Interviewer: The target is a YwqH-like family protein from Virgibacillus: MSADLYSINSELMEVQRLIGAQSLSLAGQREKLSRLEKALRDLHNSKSDFYETEEICSKPGFAAKTFHGNHARDLTELKEGDLRKSFAYIPDHQIAAVEDKIQEKIRMIEGEMRSLKSSISSLESRRSTLQVRKQEVQSQT

The starting minibinder is: MERYEKLFKKYFKELKKLLKKSDNKKEKKIILKGIKLLKRFYSLLIEVEEIDGTDDYDDVEESIKKLFENFLNKLAKLKKKSKK

Computed backbone of the complex, before any changes:
Amino acid sequence: MSADLYSINSELMEVQRLIGAQSLSLAGQREKLSRLEKALRDLHNSKSDFYETEEICSKPGFAAKTFHGNHARDLTELKEGDLRKSFAYIPDHQIAAVEDKIQEKIRMIEGEMRSLKSSISSLESRRSTLQVRKQEVQSQT
Amino acid sequence: MERYEKLFKKYFKELKKLLKKSDNKKEKKIILKGIKLLKRFYSLLIEVEEIDGTDDYDDVEESIKKLFENFLNKLAKLKKKSKK
């Protein structure tokens, strides 16, 4: 085997190895993205459930409508206020903070996937160039 | 995650007991929503745990754990007040 063919074949082997490794990495990033997108949907659904529960708990009872408001509201809010505190104050800030962290990770994964796709495309072009060059060298014999 | 599974099972059982004892239709609705939220938060924690193969997700996982624990603490306070 000529020194030129040996060098071309050596580089072809390395390029194919890199394409394989980066394709596996890309598939792993796709899996992570899918799971994070599911987690984000589940958080959005949990947020809706908190708002629905808050709405139920925040409605004054019939007694609040018939009394001078502060006393009747105090009795109603004592019972429903405890329930409201149990459910309402979780969704606004804590869920949003977790959503922001998940979206940040999604953006990072999407960026990494774009980089891998570009690198794989460049490697595939290099492989094609080396294959043409290999045929040219082989035709000189 | 064994700790959070034990906590989930504990509070799921306690909420079911509270639902059975309740005679108030409005209270039953809230308890049922609490059960739904408990299941969703636990499911969320499992979903993030399944992608936790690197340190990059530890802050997300810890934030979800804190969210779950805060919810459980509020349910514990609700249970104490319902005894009165």

Designer: All structures and binding outcomes here come from computed models of the complex, not from measurements.

Interviewer: What does N70M do? Binder Asn70, in helix 3, only grazes target Ile90 and Gln94.

Designer: The variant scores level with the parent sequence, which stays. Methionine rests against target Gln94, apparently adding little.

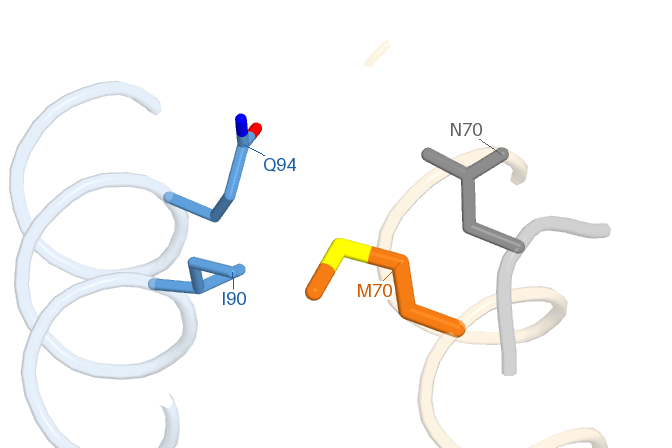
N70M beside target Ile90 and Gln94, with the old side chain gray, the new one orange and target residues blue. These views use one predicted model apiece and draw its polar contacts as dashes; the text counts only contacts that most of the models share.

Interviewer: What about I30V, E47V, D59M and K81R? Ile30 packs against target Leu83 and Phe87, while the other three form salt bridges with target Arg35, Lys105 and Asp82, respectively.

Designer: This is a poorer predicted binder, with no reliable placement on the target. Removing two acidic partners of basic residues may hurt, but the four effects cannot be separated.

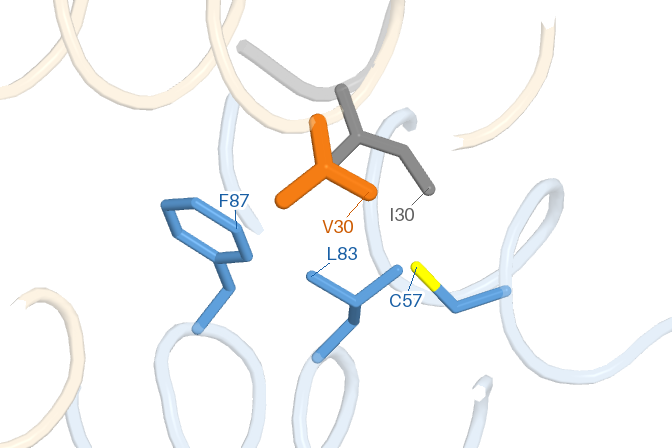
I30V laid onto the earlier pose, near target Cys57, Leu83 and Phe87.

Interviewer: And V60Q? This helix 3 valine lies against target Lys101 and Lys105.

Designer: It is predicted to impair binding, and the complex becomes uncertain. Valine probably suits the hydrocarbon stems of those lysines better than a polar amide does.

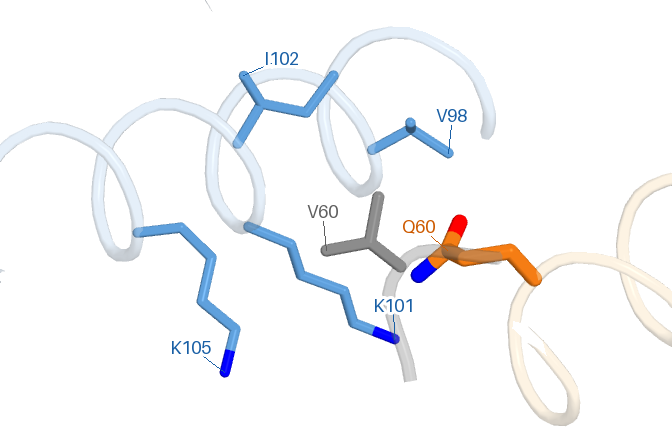
V60Q laid onto the earlier pose, among target Val98, Lys101, Ile102 and Lys105.

Interviewer: L44V shortens a helix 2 residue that touches target Ala39 and Leu43. How does it fare?

Designer: It is predicted to bind far better and becomes the parent sequence. Valine keeps both contacts, and binder Ser43 gains hydrogen bonds to target Lys38 and Asp42, although binder Lys36 loses its salt bridge. The smaller side chain may let the helix settle more snugly.

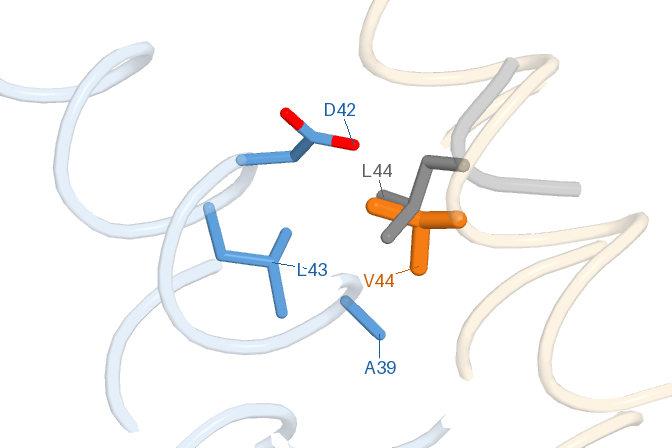
L44V with target Ala39, Asp42 and Leu43.

Interviewer: Take K74F with K81M, both in helix 3. Lys74 leans on target Ser86 and Ile90, and Lys81 now just brushes target Leu78.

Designer: The pair scores above the parent sequence and is carried forward. The binder shifts, with Phe74 meeting target Phe50, Leu83, Ser86 and Phe87, and Met81 reaching target Phe67, Asp74, Leu78 and Leu83. This largely hydrophobic surface plausibly prefers nonpolar partners, though neither mutation is tested alone.

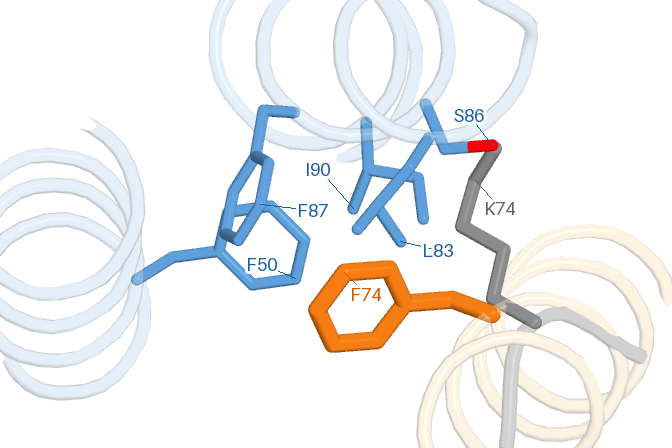
K74F with target Phe50, Leu83, Ser86, Phe87 and Ile90, the old binder laid onto the new pose.

Interviewer: How about K33I, R40T, D59E and S82I? Lys33 pairs with target Asp49 and Glu52, and Arg40 with target Asp49 and the Asn45 backbone. Asp59 skims target Lys101, and Ser82 touches target Phe67.

Designer: The variant is predicted to bind worse. In a shifted pose, Glu59 pairs with target Lys101, but Ile82 has no stable partner. Ile33 and Thr40 offer packing in place of salt bridges, and giving up both charges beside target Asp49 may be the cost.

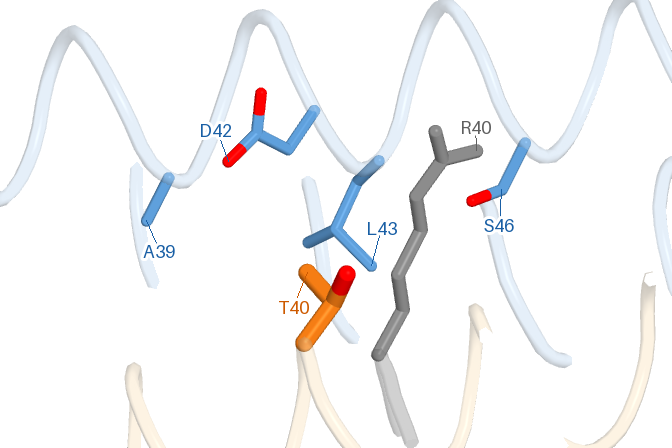
R40T with target Ala39, Asp42, Leu43 and Ser46, the old binder laid onto the new pose.

Interviewer: What happens with I64F and K84R? Ile64 packs against target Val98, and the terminal Lys84 lightly touches the target's loop around His68.

Designer: Together they score below the parent sequence. Phe64 adds target Leu43, while Arg84 remains peripheral. The ring could be too bulky, but the contacts do not explain the drop.

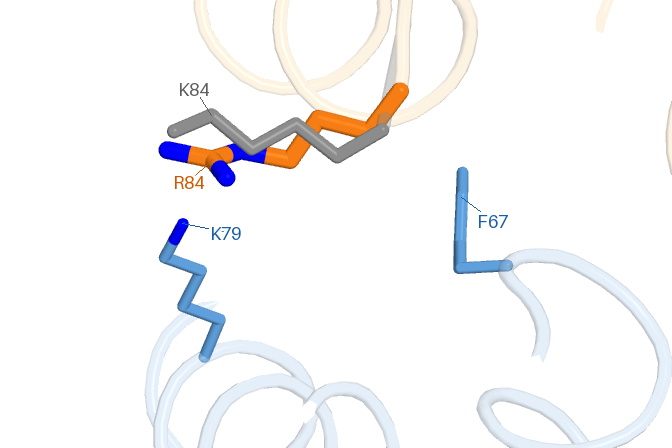
K84R with target Phe67 and Lys79.

Interviewer: Consider I30V, I51L, N70E and S82I. Ile30 now contacts target Phe62, and loop residue Ile51 covers target Lys32, Arg35 and Leu36. Asn70 hydrogen-bonds to target Gln94, and Ser82 meets target Phe67.

Designer: Predicted binding is essentially unchanged, so the parent sequence stands. Val30 touches target Thr53, Ile56, Cys57 and Phe62, and Leu51 keeps the same partners. Glu70 loses the hydrogen bond, and Ile82 makes little contact. Gains and losses may cancel.

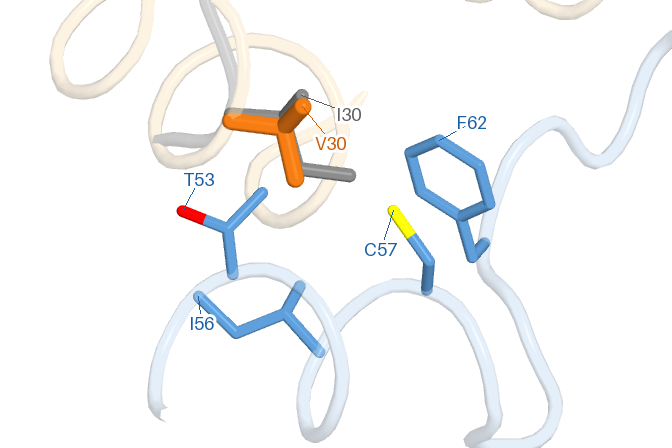
I30V with target Thr53, Ile56, Cys57 and Phe62.

Interviewer: And K26D, K33I, S63L and S82I? Lys26 grazes target Phe62, and Lys33 bridges to target Asp49 and Glu52. Ser63 hydrogen-bonds to target Lys101, and Ser82 sits against target Phe67.

Designer: This is a better predicted binder, and the new parent sequence. Asp26 forms a salt bridge with target Lys59 and touches target Ile56 and Phe62. Ile33, Leu63 and Ile82 pack against their predecessors' partners, while binder Lys36 regains target Asp49. K33I and S82I also appeared in a poorer variant, so their companions probably matter, including the retained Arg40.

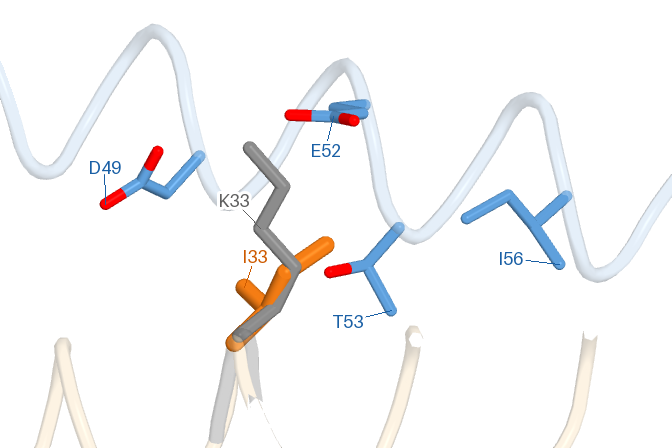
K33I with target Asp49, Glu52, Thr53 and Ile56.

Interviewer: What of N24A, L37F, E50F and D59K? Asn24 brushes target Lys65 and Thr66, and Leu37 lies on target Ser46, Asp49 and Phe50. Glu50 pairs with target Arg35, and Asp59 with target Lys101 and Lys105.

Designer: The variant scores far below the parent sequence. The pose moves and binder Phe37 reaches target Ile95, but the other three new residues find no lasting contact. Losing the salt bridges and bringing a lysine toward two target lysines is a likely cause.

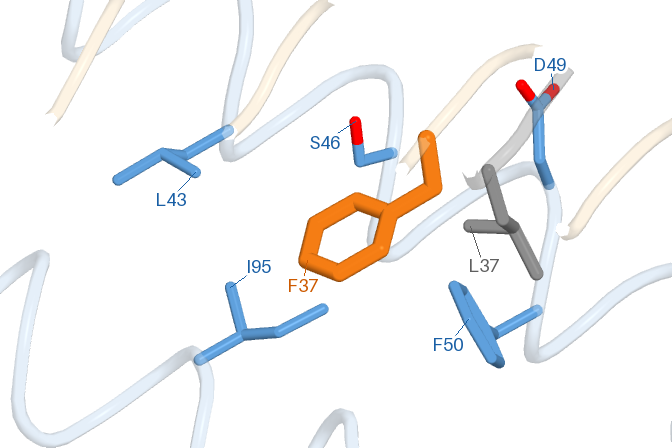
L37F with target Leu43, Ser46, Asp49, Phe50 and Ile95.

Interviewer: Does V60I matter? Val60 now touches target Lys101, Ile102 and Lys105.

Designer: It scores about the same and is not kept. Isoleucine holds all three contacts, though binder Asp59 loses its bridge to target Lys105. Given the glutamine result, the site seems to prefer branched nonpolar residues.

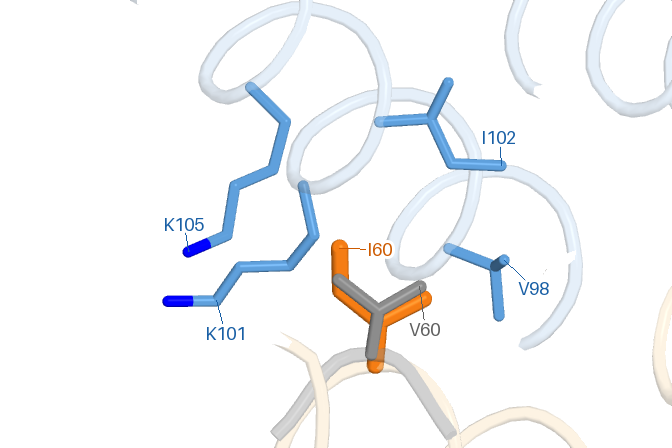
V60I with target Val98, Lys101, Ile102 and Lys105.

Interviewer: What about K29V, L37F, I64M and K66Y? Lys29 pairs with target Glu52, and Leu37 contacts target Ser46, Asp49 and Phe50. Ile64 meets target Val98, and Lys66 makes a backbone hydrogen bond with target Gln94.

Designer: It is a comparable predicted binder, leaving the parent sequence in place. Val29 touches target Thr53, Phe37 meets target Phe50 and Ile95, Met64 keeps its partner, and Tyr66 hardly engages. This suggests L37F alone does not account for the earlier large drop.

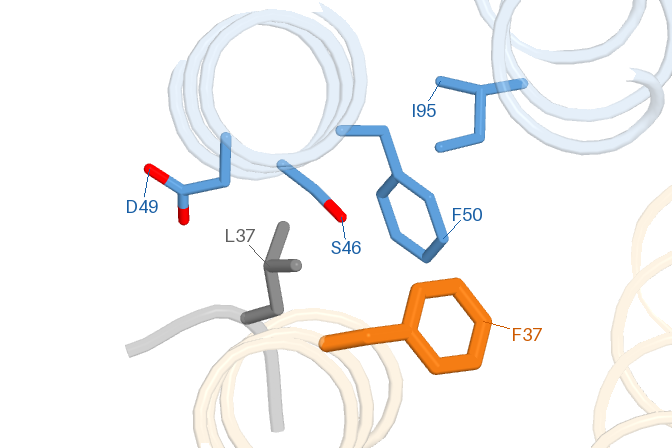
L37F with target Ser46, Asp49, Phe50 and Ile95.

Interviewer: Take N24R, E27M, K36R and F41A. Asn24 skims target Lys65 and Thr66, and Glu27 touches that threonine. Lys36 pairs with target Asp49, and Phe41 packs against target Ser46, Phe50 and Ile95.

Designer: Predicted binding hardly changes, and the parent sequence stays. Arg36 keeps the salt bridge, Arg24 sits near the like-charged target Lys65, and Met27 and Ala41 lose contact. The pose shifts, bringing binder Ile33 onto target Phe50 and binder Leu37 onto target Ile95, which may compensate for the missing ring.

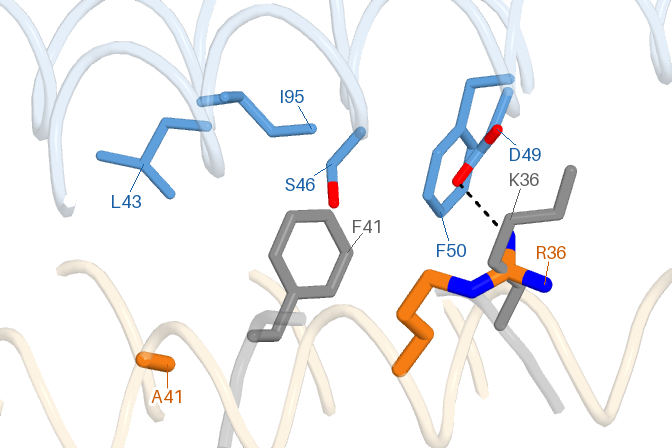
F41A and K36R with target Leu43, Ser46, Asp49, Phe50 and Ile95.

Interviewer: And Y57F, where a loop tyrosine rests on target Lys105?

Designer: The two score alike, so tyrosine stays. Phenylalanine also reaches target Leu36 and Ile109, and the hydroxyl appears dispensable.

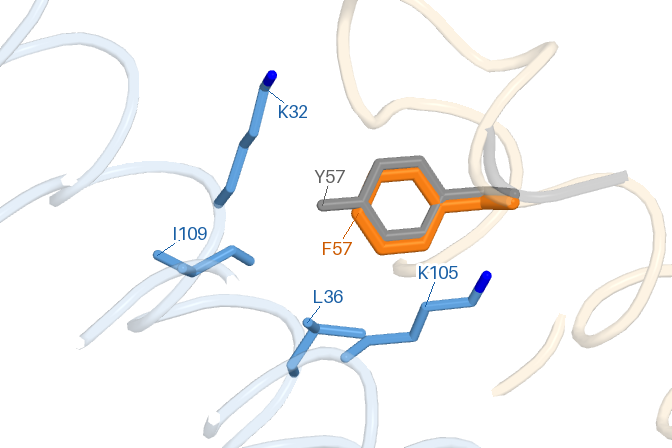
Y57F with target Lys32, Leu36, Lys105 and Ile109.

Interviewer: How do D59F, L63I, I64E and F74L fare in helix 3? Asp59 pairs with target Lys101 and Lys105, Leu63 touches the first of those, and Ile64 meets target Val98. Phe74 contacts target Phe50, Leu83, Ser86, Phe87 and Ile90.

Designer: They are predicted to impair binding greatly. Phe59 and Ile63 still pack, but Asp59's salt bridges are gone. Glu64 finds no partner, and Leu74 retains only target Phe50 and Phe87. Lost charge pairing, an acid facing a hydrophobic spot and reduced packing could all contribute.

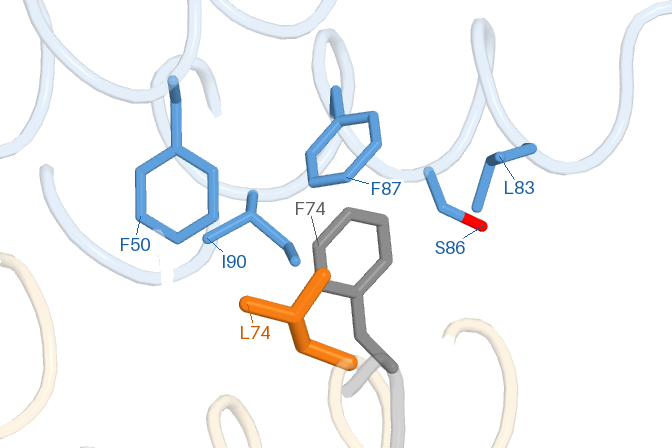
F74L with target Phe50, Leu83, Ser86, Phe87 and Ile90.

Interviewer: What does I64L do by itself, at that contact with target Val98?

Designer: It scores on a par with the parent sequence and is not adopted. Leucine keeps the contact, although binder Arg40 and Ser43 each lose a hydrogen bond. A medium-sized nonpolar side chain seems sufficient.

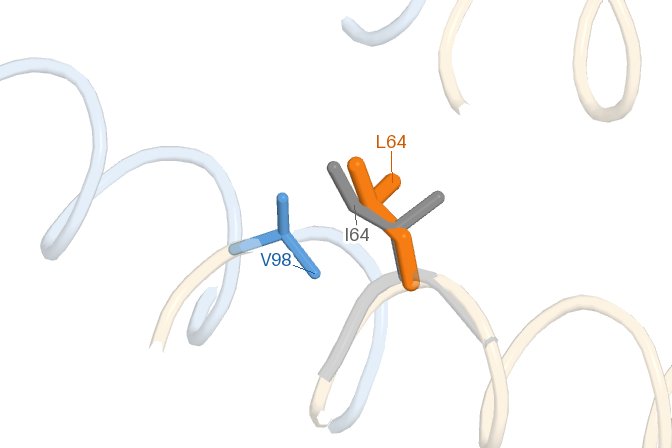
I64L beside target Val98.

Interviewer: And K84S? The terminal lysine now lies against target His68.

Designer: Predicted binding is much the same, so lysine remains. Serine makes no steady contact, and binder Leu78 and Ile82 leave target Phe67, suggesting this tip contributes little.

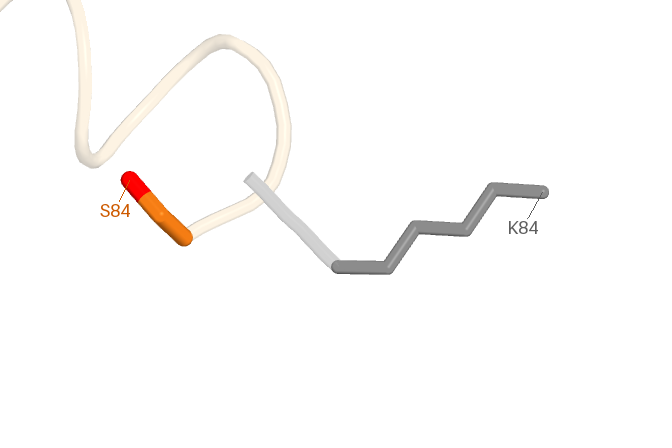
K84S, the old binder laid onto the new pose, with no target residue close enough to draw.

Interviewer: Which design comes out best overall?

Designer: The one carrying K26D, K33I, L44V, S63L, K74F, K81M and S82I. It is predicted to bind far better than the start, with a confidently modelled interface: MERYEKLFKKYFKELKKLLKKSDNKDEKKIILIGIKLLKRFYSVLIEVEEIDGTDDYDDVEELIKKLFENFLNFLAKLKKMIKK

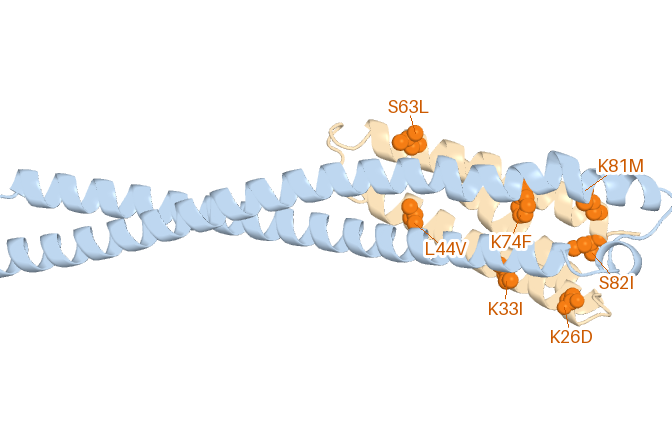
The final complex, target pale blue and binder pale orange, with side chains that differ from the start as orange spheres.

Interviewer: What does this target want from a binder?

Designer: The predictions favor nonpolar packing along helices 2 and 3, flanked by complementary charges. The clearest preference is valine over leucine at binder position 44, against target Ala39 and Leu43. Position 60 suits valine or isoleucine, and position 64 a medium-sized nonpolar residue facing target Val98. Phe74 and Met81, favored as a pair, cover the hydrophobic surface around target Phe50, Leu83 and Phe87.

Charge preferences are less certain because they come from combined mutations. The models favor binder Asp26 near target Lys59, Arg40 near target Asp49, Glu47 and Glu50 near target Arg35, and Asp59 near target Lys101 and Lys105. They argue against glutamine at binder position 60 and, more tentatively, against an acid or a bulky ring at 64, a smaller residue at 74, or removing the negative charge at 59.